# Reshaping a nanobody against a cupredoxin domain

The surface covered by this nanobody was made mostly of loops, with phenylalanine, leucine, isoleucine and proline set among a few charged residues. It belonged to a cupredoxin domain-containing protein from an unclassified Piscinibacter. All structures and binding effects here were computed, not measured, and may be mistaken.

Target sequence: METRTMMTTARHWVAALMALHTLPAQAGDHVVPQKGNAFAVKRLEIRVGDTVRFLNLDPVPHNAFSLSPGNPFDTKILTKGESRDISFDNPGIVDIECAIHPGMQMSIEVRR

Starting nanobody: QVQLVESGGGLVQAGGSLRLSCAASGFTVGDYLMAWYRQAPGKEREWVAAIMAGLDVTKYADSVKGRFTISRDNAKNTVYLQMNSLKPEDTAVYYCYVLEKGEYWGQGTQVTVSA

Predicted complex (target, then binder):
């Protein structure tokens, strides 16, 4: 087995491992559009510390809110083109609704 | 500072009515999501009703839908829970809640519904 091949493979794995180990913990940016009186994403998996942007693309107002334990929030009213960033700092299932439009709902699973 | 003071609890017969009040201070009730929760003996605290910030949009748990009404009076800085057609399973301590910067709870008021 060529030492060149092993060193090349090792260098790539070492760099990938170092990048994984040395990268700062990044809050992932996720966007959830609201269009057609619906959340465009019905189920979303994120990590603790991630931020989700709720973006209203409808001409009518929406909010997004949850009273799920550990991650309660209310974006308050978003008019067309408005957005609000919500950080999710605790693991768990977050059930999210628009209070204005019945049946407009999604869930977020926040993983460690 | 945020304070929530519940009143209006008591003993009532099944089929009766009560109105709970939550007097708030330290914030304007119309600006934030407010809710009622309840906790029966041996059970976890559960959501009952909510009223949204900025609008008179209300939401209810299925178990109380059609019997309970949440409302607010901005002039009195007060949130209400009108409870009609009460059942023994509605027996609990009822807590007022606001989602301001964080979660804030009142001390609770006891509601007891006898058969």
């Amino acid at each position: 087995m060529e030492t060149r091949t092993m060193m090349t493979t090792a260098r790539h794995w070492v760099a990938a491992l170092m990048a994984l180990h040395t990268l700062p913990a990044q809050a992932g940016d996720h966007v959830v559009p609201q269009k057609g009186n619906a959340f465009a994403v019905k189920r979303l998996e994120i990590r603790v510390g991630d931020t989700v942007r709720f973006l209203n693309l409808d001409p009518v107002p929406h909010n997004a809110f949850s009273l799920s334990p550990g991650n309660p929030f209310d974006t308050k009213i978003l008019t067309k083109g408005e957005s609000r960033d919500i950080s999710f700092d605790n693991p768990g299932i977050v059930d999210i609704e628009c209070a204005i439009h019945p049946g407009m709902q999604m869930s977020i699973e926040v993983r460690r | 500072q945020v304070q929530l003071v519940e009143s209006g609890g008591g003993l009532v017969q099944a089929g009766g009515s009560l109105r709970l009040s939550c007097a708030a201070s330290g914030f304007t009730v119309g600006d934030y999501l407010m809710a009622w929760y309840r906790q029966a003996p041996g059970k976890e605290r559960e959501w009952v009703a909510a009223i949204m910030a900025g609008l008179d949009v209300t939401k209810y748990a299925d178990s109380v839908k059609g019997r309970f009404t949440i409302s607010r009076d901005n002039a009195k800085n007060t949130v209400y829970l009108q409870m009609n057609s009460l059942k023994p399973e509605d027996t609990a301590v009822y807590y007022c809640y606001v989602l301001e910067k964080g979660e804030y709870w009142g001390q609770g008021t006891q509601v007891t519904v006898s058969a």

Numbering runs sequentially along each chain and follows no antibody scheme. The nanobody met the target with its framework and its three variable loops, CDR1 to CDR3. Each trial made swaps in the best design so far and was judged against it.

## Trial 1: L55I

Leu55, in the binder's CDR2, rested against the target's Ile77 and Ile100. Swapping it for isoleucine had a positive predicted effect, and the change was kept. Ile55 touched the same partners, so its different branching may simply have fitted them better.

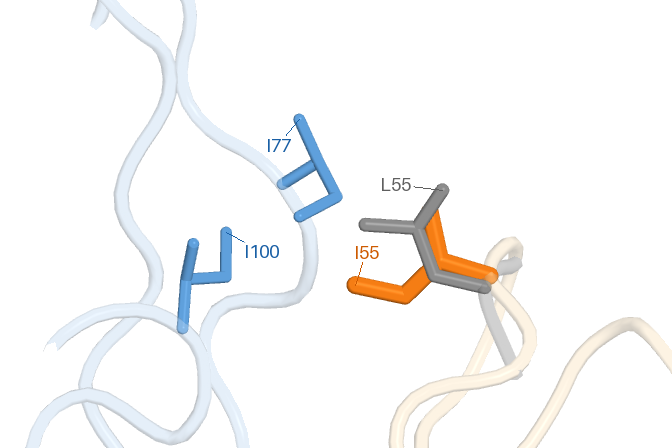
L55I beside target Ile77 and Ile100, with the old side chain gray, the new one orange and target residues blue. Only one of the repeated predictions is pictured each time, with dashes for its possible hydrogen bonds; the text counts only contacts that most of the models share.

## Trial 2: L99F

In CDR3, Leu99 lay against target Pro72 and Phe73. The predicted effect of phenylalanine was strongly negative. The ring also reached target Leu67 and Asp74, but the binder shifted: its Tyr37 gained contacts while Leu33, Ala53 and Ile55 lost some. In this setting, the extra bulk apparently displaced the binder.

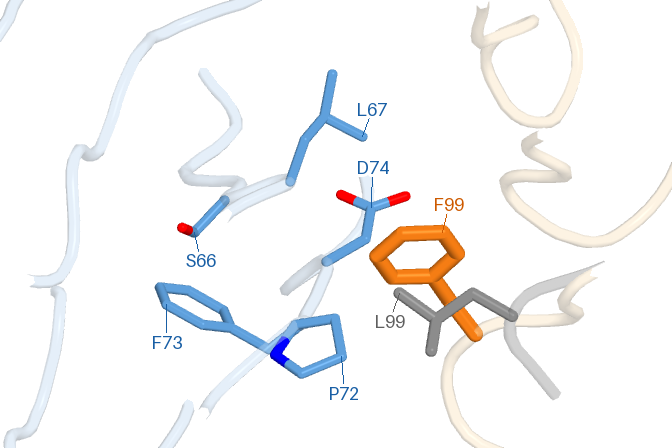
L99F near target Leu67, Pro72, Phe73 and Asp74.

## Trial 3: A53P, I55L, K59P, L99I

Binder Ala53 touched target Lys76, Ile55 touched Ile77 and Ile100, and Leu99 met Pro72 and Phe73. Binder Lys59 lay on Phe65 and Ala99 and formed a salt bridge with Glu97. Together the swaps had a strongly negative predicted effect, leaving no reliable placement. Proline at 59 removed a positive charge and may have strained the backbone, though no swap was isolated.

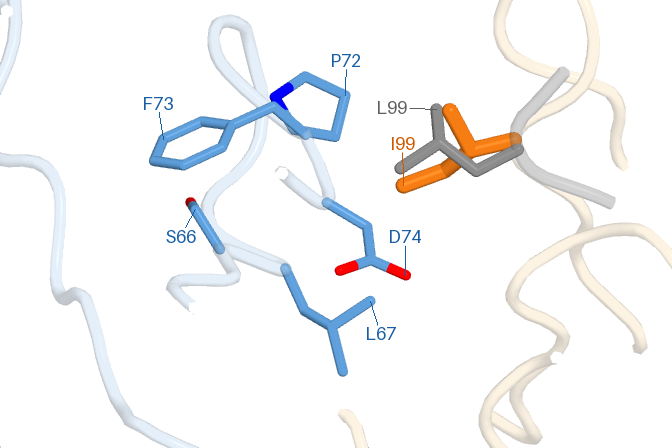
L99I near target Leu67, Pro72, Phe73 and Asp74.

## Trial 4: Y32T, L33I, I55E, K59Y

In CDR1, Tyr32 touched target Lys76, and Leu33 touched Phe65, Leu67 and Asp74. Binder Ile55 and Lys59 still held the isoleucine pair and the salt bridge, respectively. The predicted effect was sharply negative, and the binding geometry was uncertain. Losing the bridge or putting a charge beside hydrocarbon could each have contributed.

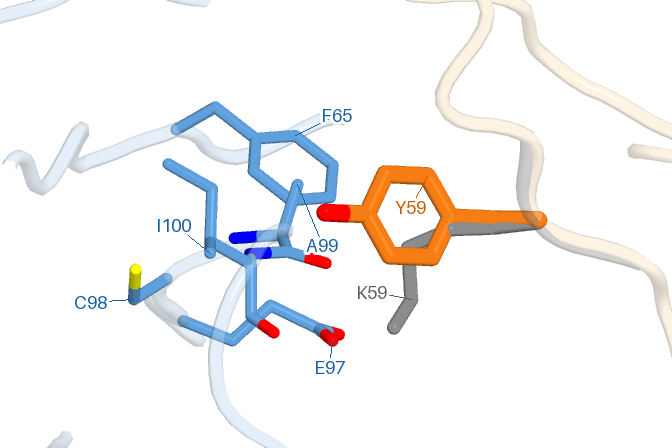
K59Y laid onto the earlier design's pose, near target Phe65, Glu97 and Ala99.

## Trial 5: D31E, I55F, V57E, Y97R

Binder Asp31 made a backbone hydrogen bond to target Lys76. Ile55 met the target's isoleucines, Val57 its Ala99, and Tyr97, in CDR3, its Leu67. This set produced a large negative predicted effect. The binder moved, Arg97 met target Pro72, and neither Phe55 nor Glu57 held a steady contact. The hydrogen bond survived, so lost CDR2 packing was a plausible cause.

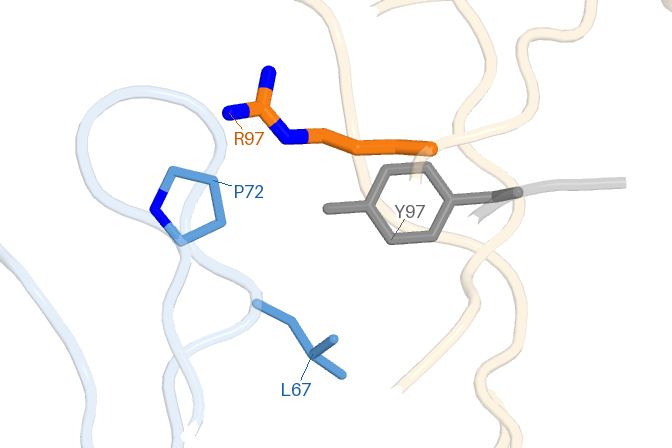
Y97R beside target Leu67 and Pro72.

## Trial 6: D31W, Y32W, L33I, Y97W

Binder Asp31 and Tyr32 engaged target Lys76, while Leu33 and Tyr97 shared Leu67. The predicted effect came out negative. The Lys76 contacts persisted and Trp97 added target Pro72, but Ile33 no longer reached Leu67. That loss, or the bulk of three tryptophans, may have been responsible.

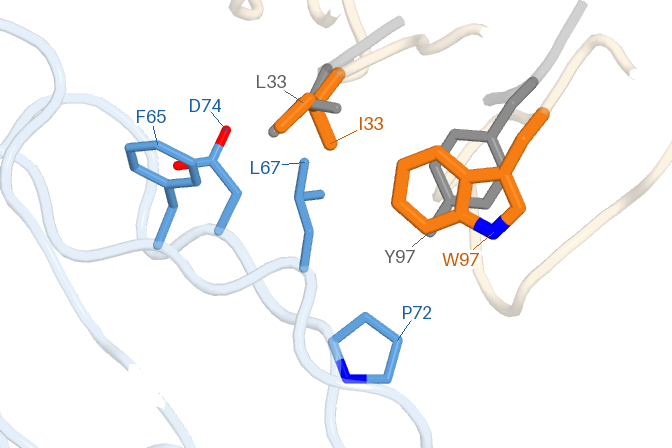
L33I and Y97W with target Phe65, Leu67, Pro72 and Asp74.

## Trial 7: D31S, Y32H, A53M, Y97N

The binder's Asp31, Tyr32 and Ala53 gathered around target Lys76, and its Tyr97 leaned on Leu67. Replacing them had a negative predicted effect. Ser31 and Met53 held Lys76, but His32 only grazed it, and Asn97 only grazed target Pro72. The binder shifted, gaining contacts through Tyr37 and losing hydrophobic ones elsewhere, perhaps a poor exchange.

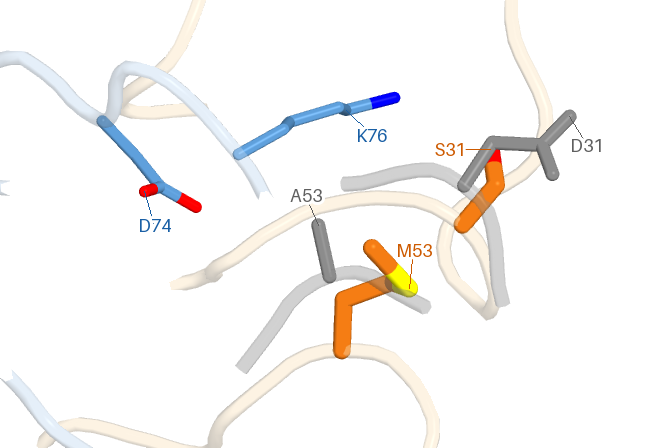
A53M and D31S with target Asp74 and Lys76.

## Trial 8: D31Q

Binder Asp31, hydrogen-bonded to target Lys76, was now changed alone. The predicted effect was neutral, and aspartate stayed. Gln31 kept the bond, presumably because a backbone interaction depends little on the side chain.

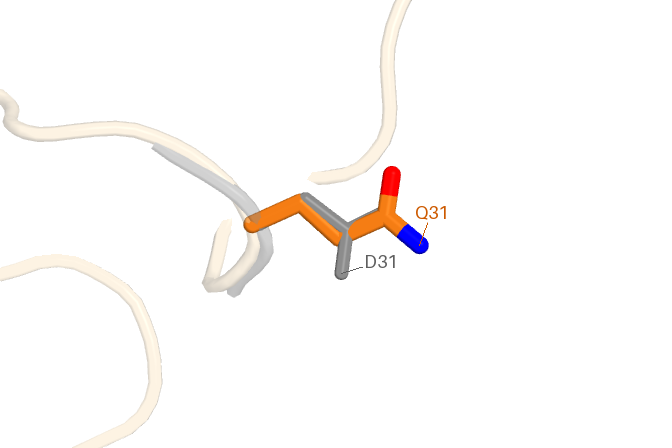
D31Q, with no target residue close enough to draw.

## Trial 9: Y32W

Binder Tyr32 rested on target Lys76. Tryptophan had a negligible predicted effect and was not adopted. It touched the same lysine, suggesting that a larger ring had nothing more to gain.

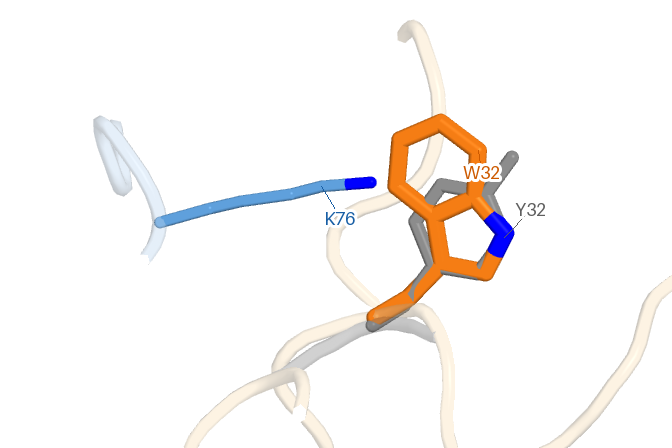
Y32W beside target Lys76.

## Trial 10: M52L

Met52, in CDR2, sat against target Phe65 and Ala99. For leucine, the predicted effect was negative. Both partners remained, so the contacts did not explain the result; a branched aliphatic side chain may have matched this surface less closely.

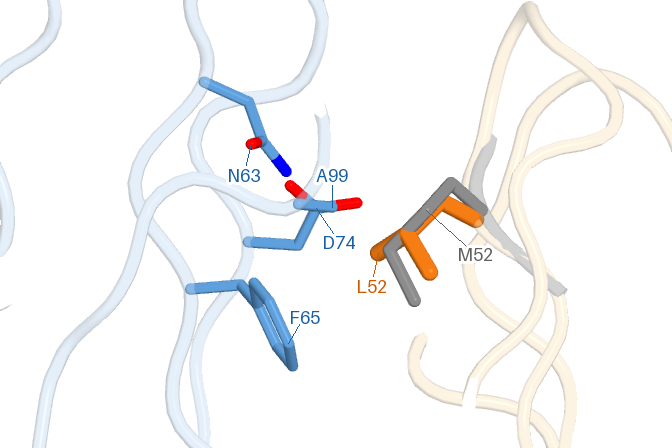
M52L near target Asn63, Phe65, Asp74 and Ala99.

## Trial 11: D31N, Y32L, L33V, L99E

Binder Asp31 and Tyr32 met target Lys76, Leu33 spanned Phe65, Leu67 and Asp74, and Leu99 covered Pro72 and Phe73. A strongly negative predicted effect followed, and the binder could not be placed with confidence. Glutamate at 99 was one suspect, since it would put a negative charge on a nonpolar patch near target Asp74.

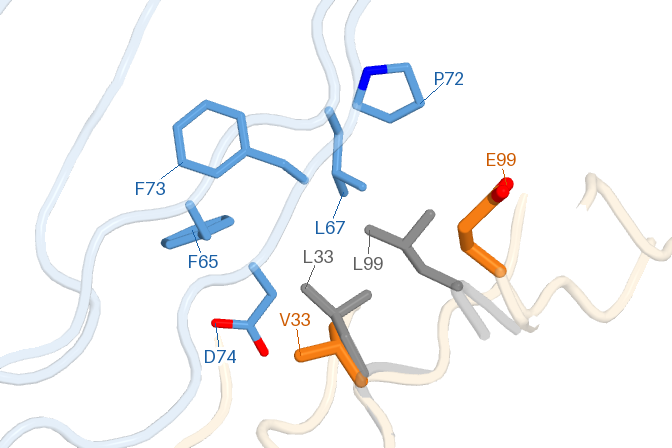
L99E and L33V laid onto the earlier design's pose, near target Phe65, Leu67, Pro72, Phe73 and Asp74.

## Trial 12: Y97L

Binder Tyr97, lying against target Leu67, became leucine. The predicted effect was positive, making this the best design so far. Leu97 touched target Pro72 instead, while binder Tyr37 and Ala50 met Leu67, with Tyr37 hydrogen-bonding to its backbone. Binder Ala53, Ile55 and Val57 lost contacts. The smaller, nonpolar residue may have let the framework settle closer, although the Tyr37 contacts had also appeared in poorer variants and could not alone explain the gain.

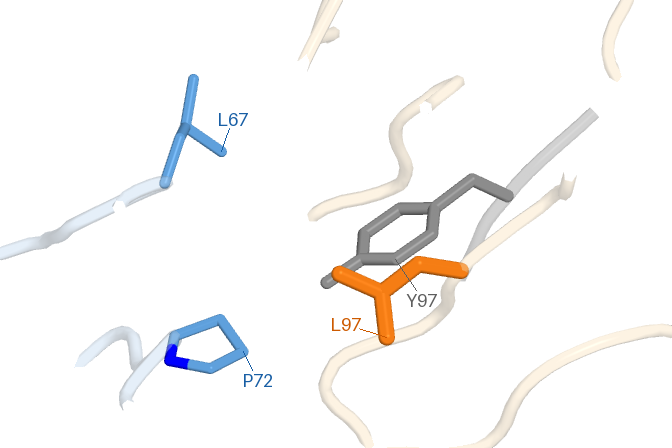
Y97L beside target Leu67 and Pro72.

## Trial 13: Y32F

Binder Tyr32 still touched target Lys76. Removing its hydroxyl had essentially no predicted effect, so tyrosine remained. Phe32 merely brushed the lysine, hinting that this contact mattered little.

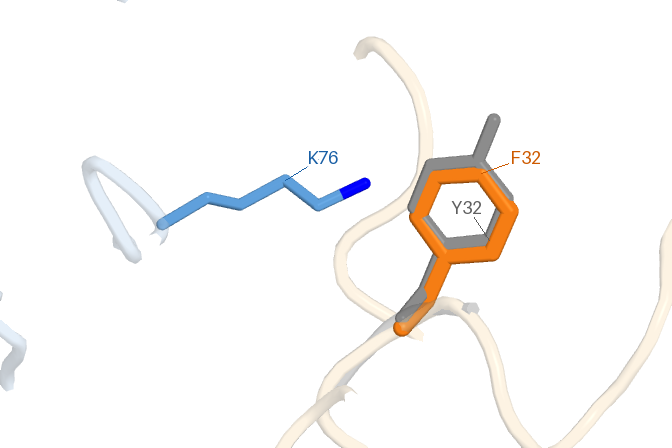
Y32F beside target Lys76.

## Trial 14: M52L

With Leu97 in place, binder Met52 still met target Phe65 and Ala99. Leucine's predicted effect was again negative. Its partners were unchanged, and the repeat pointed toward a local mismatch in shape.

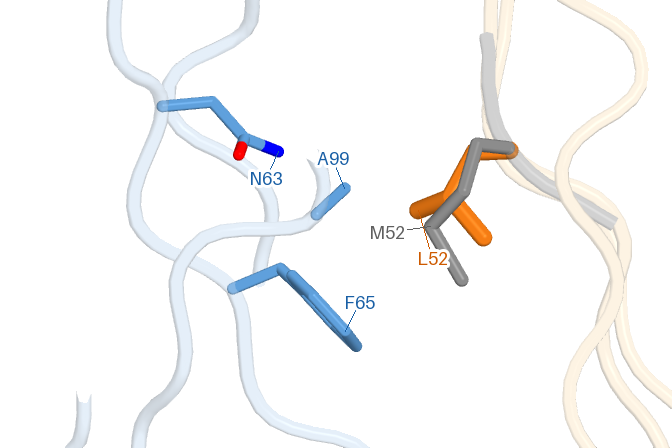
M52L near target Asn63, Phe65 and Ala99.

## Trial 15: M52F

The same methionine, on target Phe65 and Ala99, was next swapped for phenylalanine. The predicted effect was about neutral, and Met52 stayed. Phe52 kept both partners, and binder Ile55 regained target Ile77. A flat ring, like a flexible methionine, seemed to fit where leucine's fork fitted poorly.

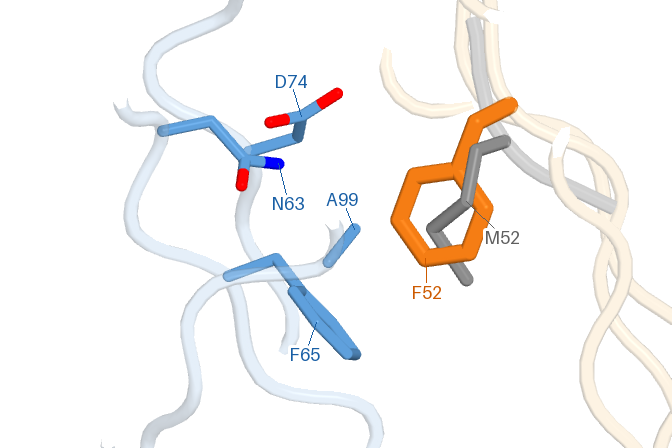
M52F near target Asn63, Phe65, Asp74 and Ala99.

## Trial 16: M52F, A53P, L99F, G102R

Binder Met52 touched target Phe65 and Ala99, Ala53 skimmed Asp74 and Lys76, and Leu99 covered Pro72 and Phe73. Gly102, in CDR3, had no lasting contact. The combination had a positive predicted effect, and all four swaps were carried forward.

Phe99 added target Asp74, while the other swapped positions gained no partners. Binder Ile55 recovered Ile77, and Leu33 lost Phe65. Unlike in trial 2, the ring at 99 came without a shift of the binder, possibly because the smaller Leu97 left room. This trial alone could not apportion credit.

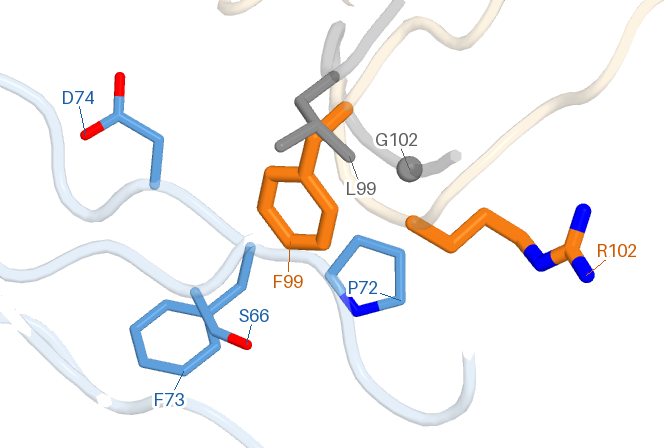
L99F and G102R with target Pro72, Phe73 and Asp74.

## Trial 17: F99L

Binder Phe99, spread across target Pro72, Phe73 and Asp74, was returned to leucine. The reversal had a negative predicted effect. Leu99 missed Asp74, while binder Ile55 lost Ile77 and Leu97 lost Pro72. This isolated a benefit of phenylalanine in the new setting: its value evidently depended on the rest of the binder.

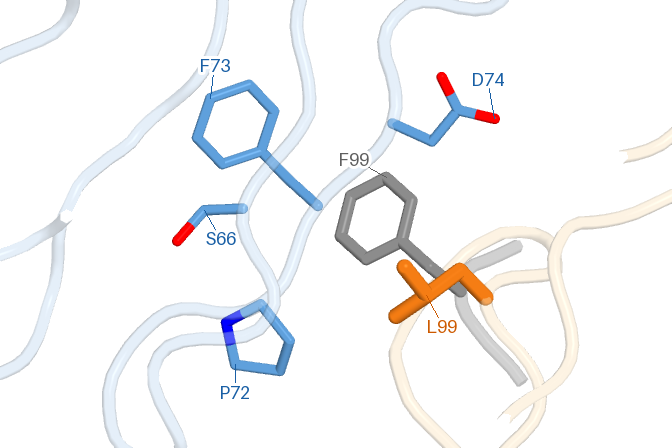
F99L near target Pro72, Phe73 and Asp74.

## Trial 18: D31S

Binder Asp31 still bonded through its backbone to target Lys76. With serine, the predicted effect was negligible, and the swap was dropped. The bond persisted, again suggesting a tolerant position.

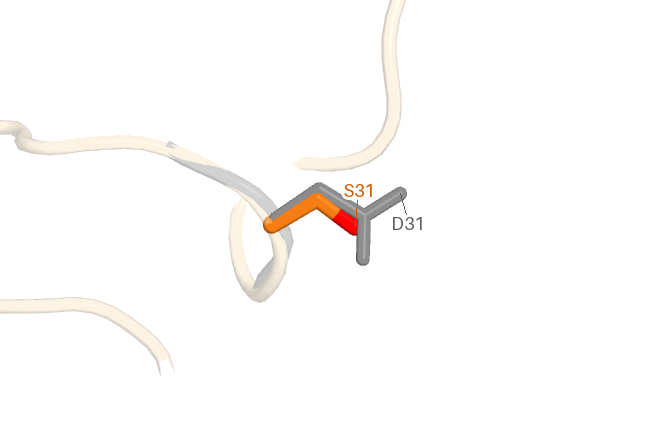
D31S, with no target residue close enough to draw.

## Trial 19: E103L

Glu103, in CDR3, lay against target Pro72. The predicted effect of leucine was large and negative. Leu103 still touched Pro72, but binder Phe99 no longer did. Leucine may have crowded the ring, or the lost charge may have mattered in ways the contacts did not reveal.

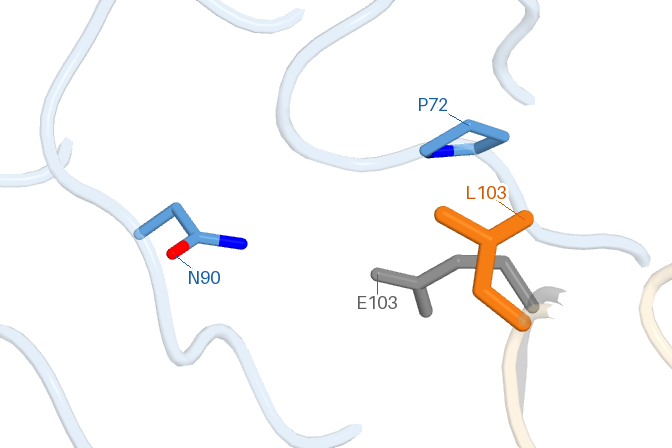
E103L near target Pro72 and Asn90.

## The final design

The overall best came from trial 16 and carried M52F, A53P, L55I, Y97L, L99F and G102R. Relative to the start, the predicted effect was strongly positive, and the interface was modelled with confidence.

Final nanobody: QVQLVESGGGLVQAGGSLRLSCAASGFTVGDYLMAWYRQAPGKEREWVAAIFPGIDVTKYADSVKGRFTISRDNAKNTVYLQMNSLKPEDTAVYYCLVFEKREYWGQGTQVTVSA

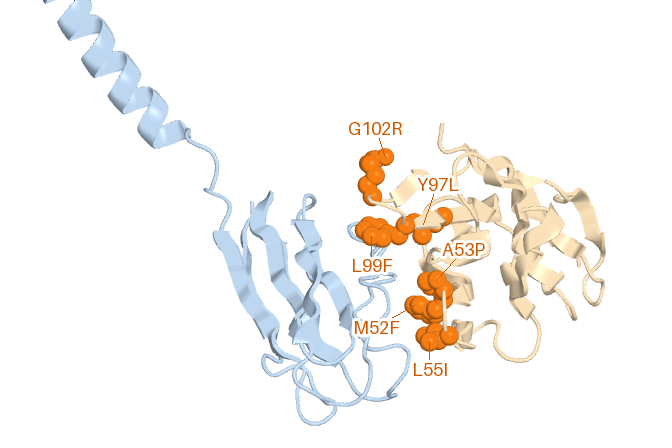
The final complex, with the target pale blue, the binder pale orange and side chains that differ from the start as orange spheres.

## What this target wanted from a binder

The predictions favored nonpolar cover from CDR3: Leu97 on target Pro72, and Phe99 across Pro72, Phe73 and Asp74, with the binder's Glu103 retained. Phe99 helped only alongside other swaps. Binder Tyr37, Trp47 and Ala50 surrounded target Leu67, with Tyr37 also bonding to its backbone.

In CDR2, they favored methionine or phenylalanine at 52 against target Phe65 and Ala99, and isoleucine at 55 near Ile77. Binder Lys59 and its salt bridge to target Glu97 seemed worth keeping, though that lysine was never changed alone. Binder positions 31 and 32, by target Lys76, were more forgiving, accepting polar and aromatic replacements respectively.

The predictions argued against leucine at 52 or 103 and, less certainly, against acidic residues facing hydrophobic patches from 55, 57 or 99, which were tried only in combinations.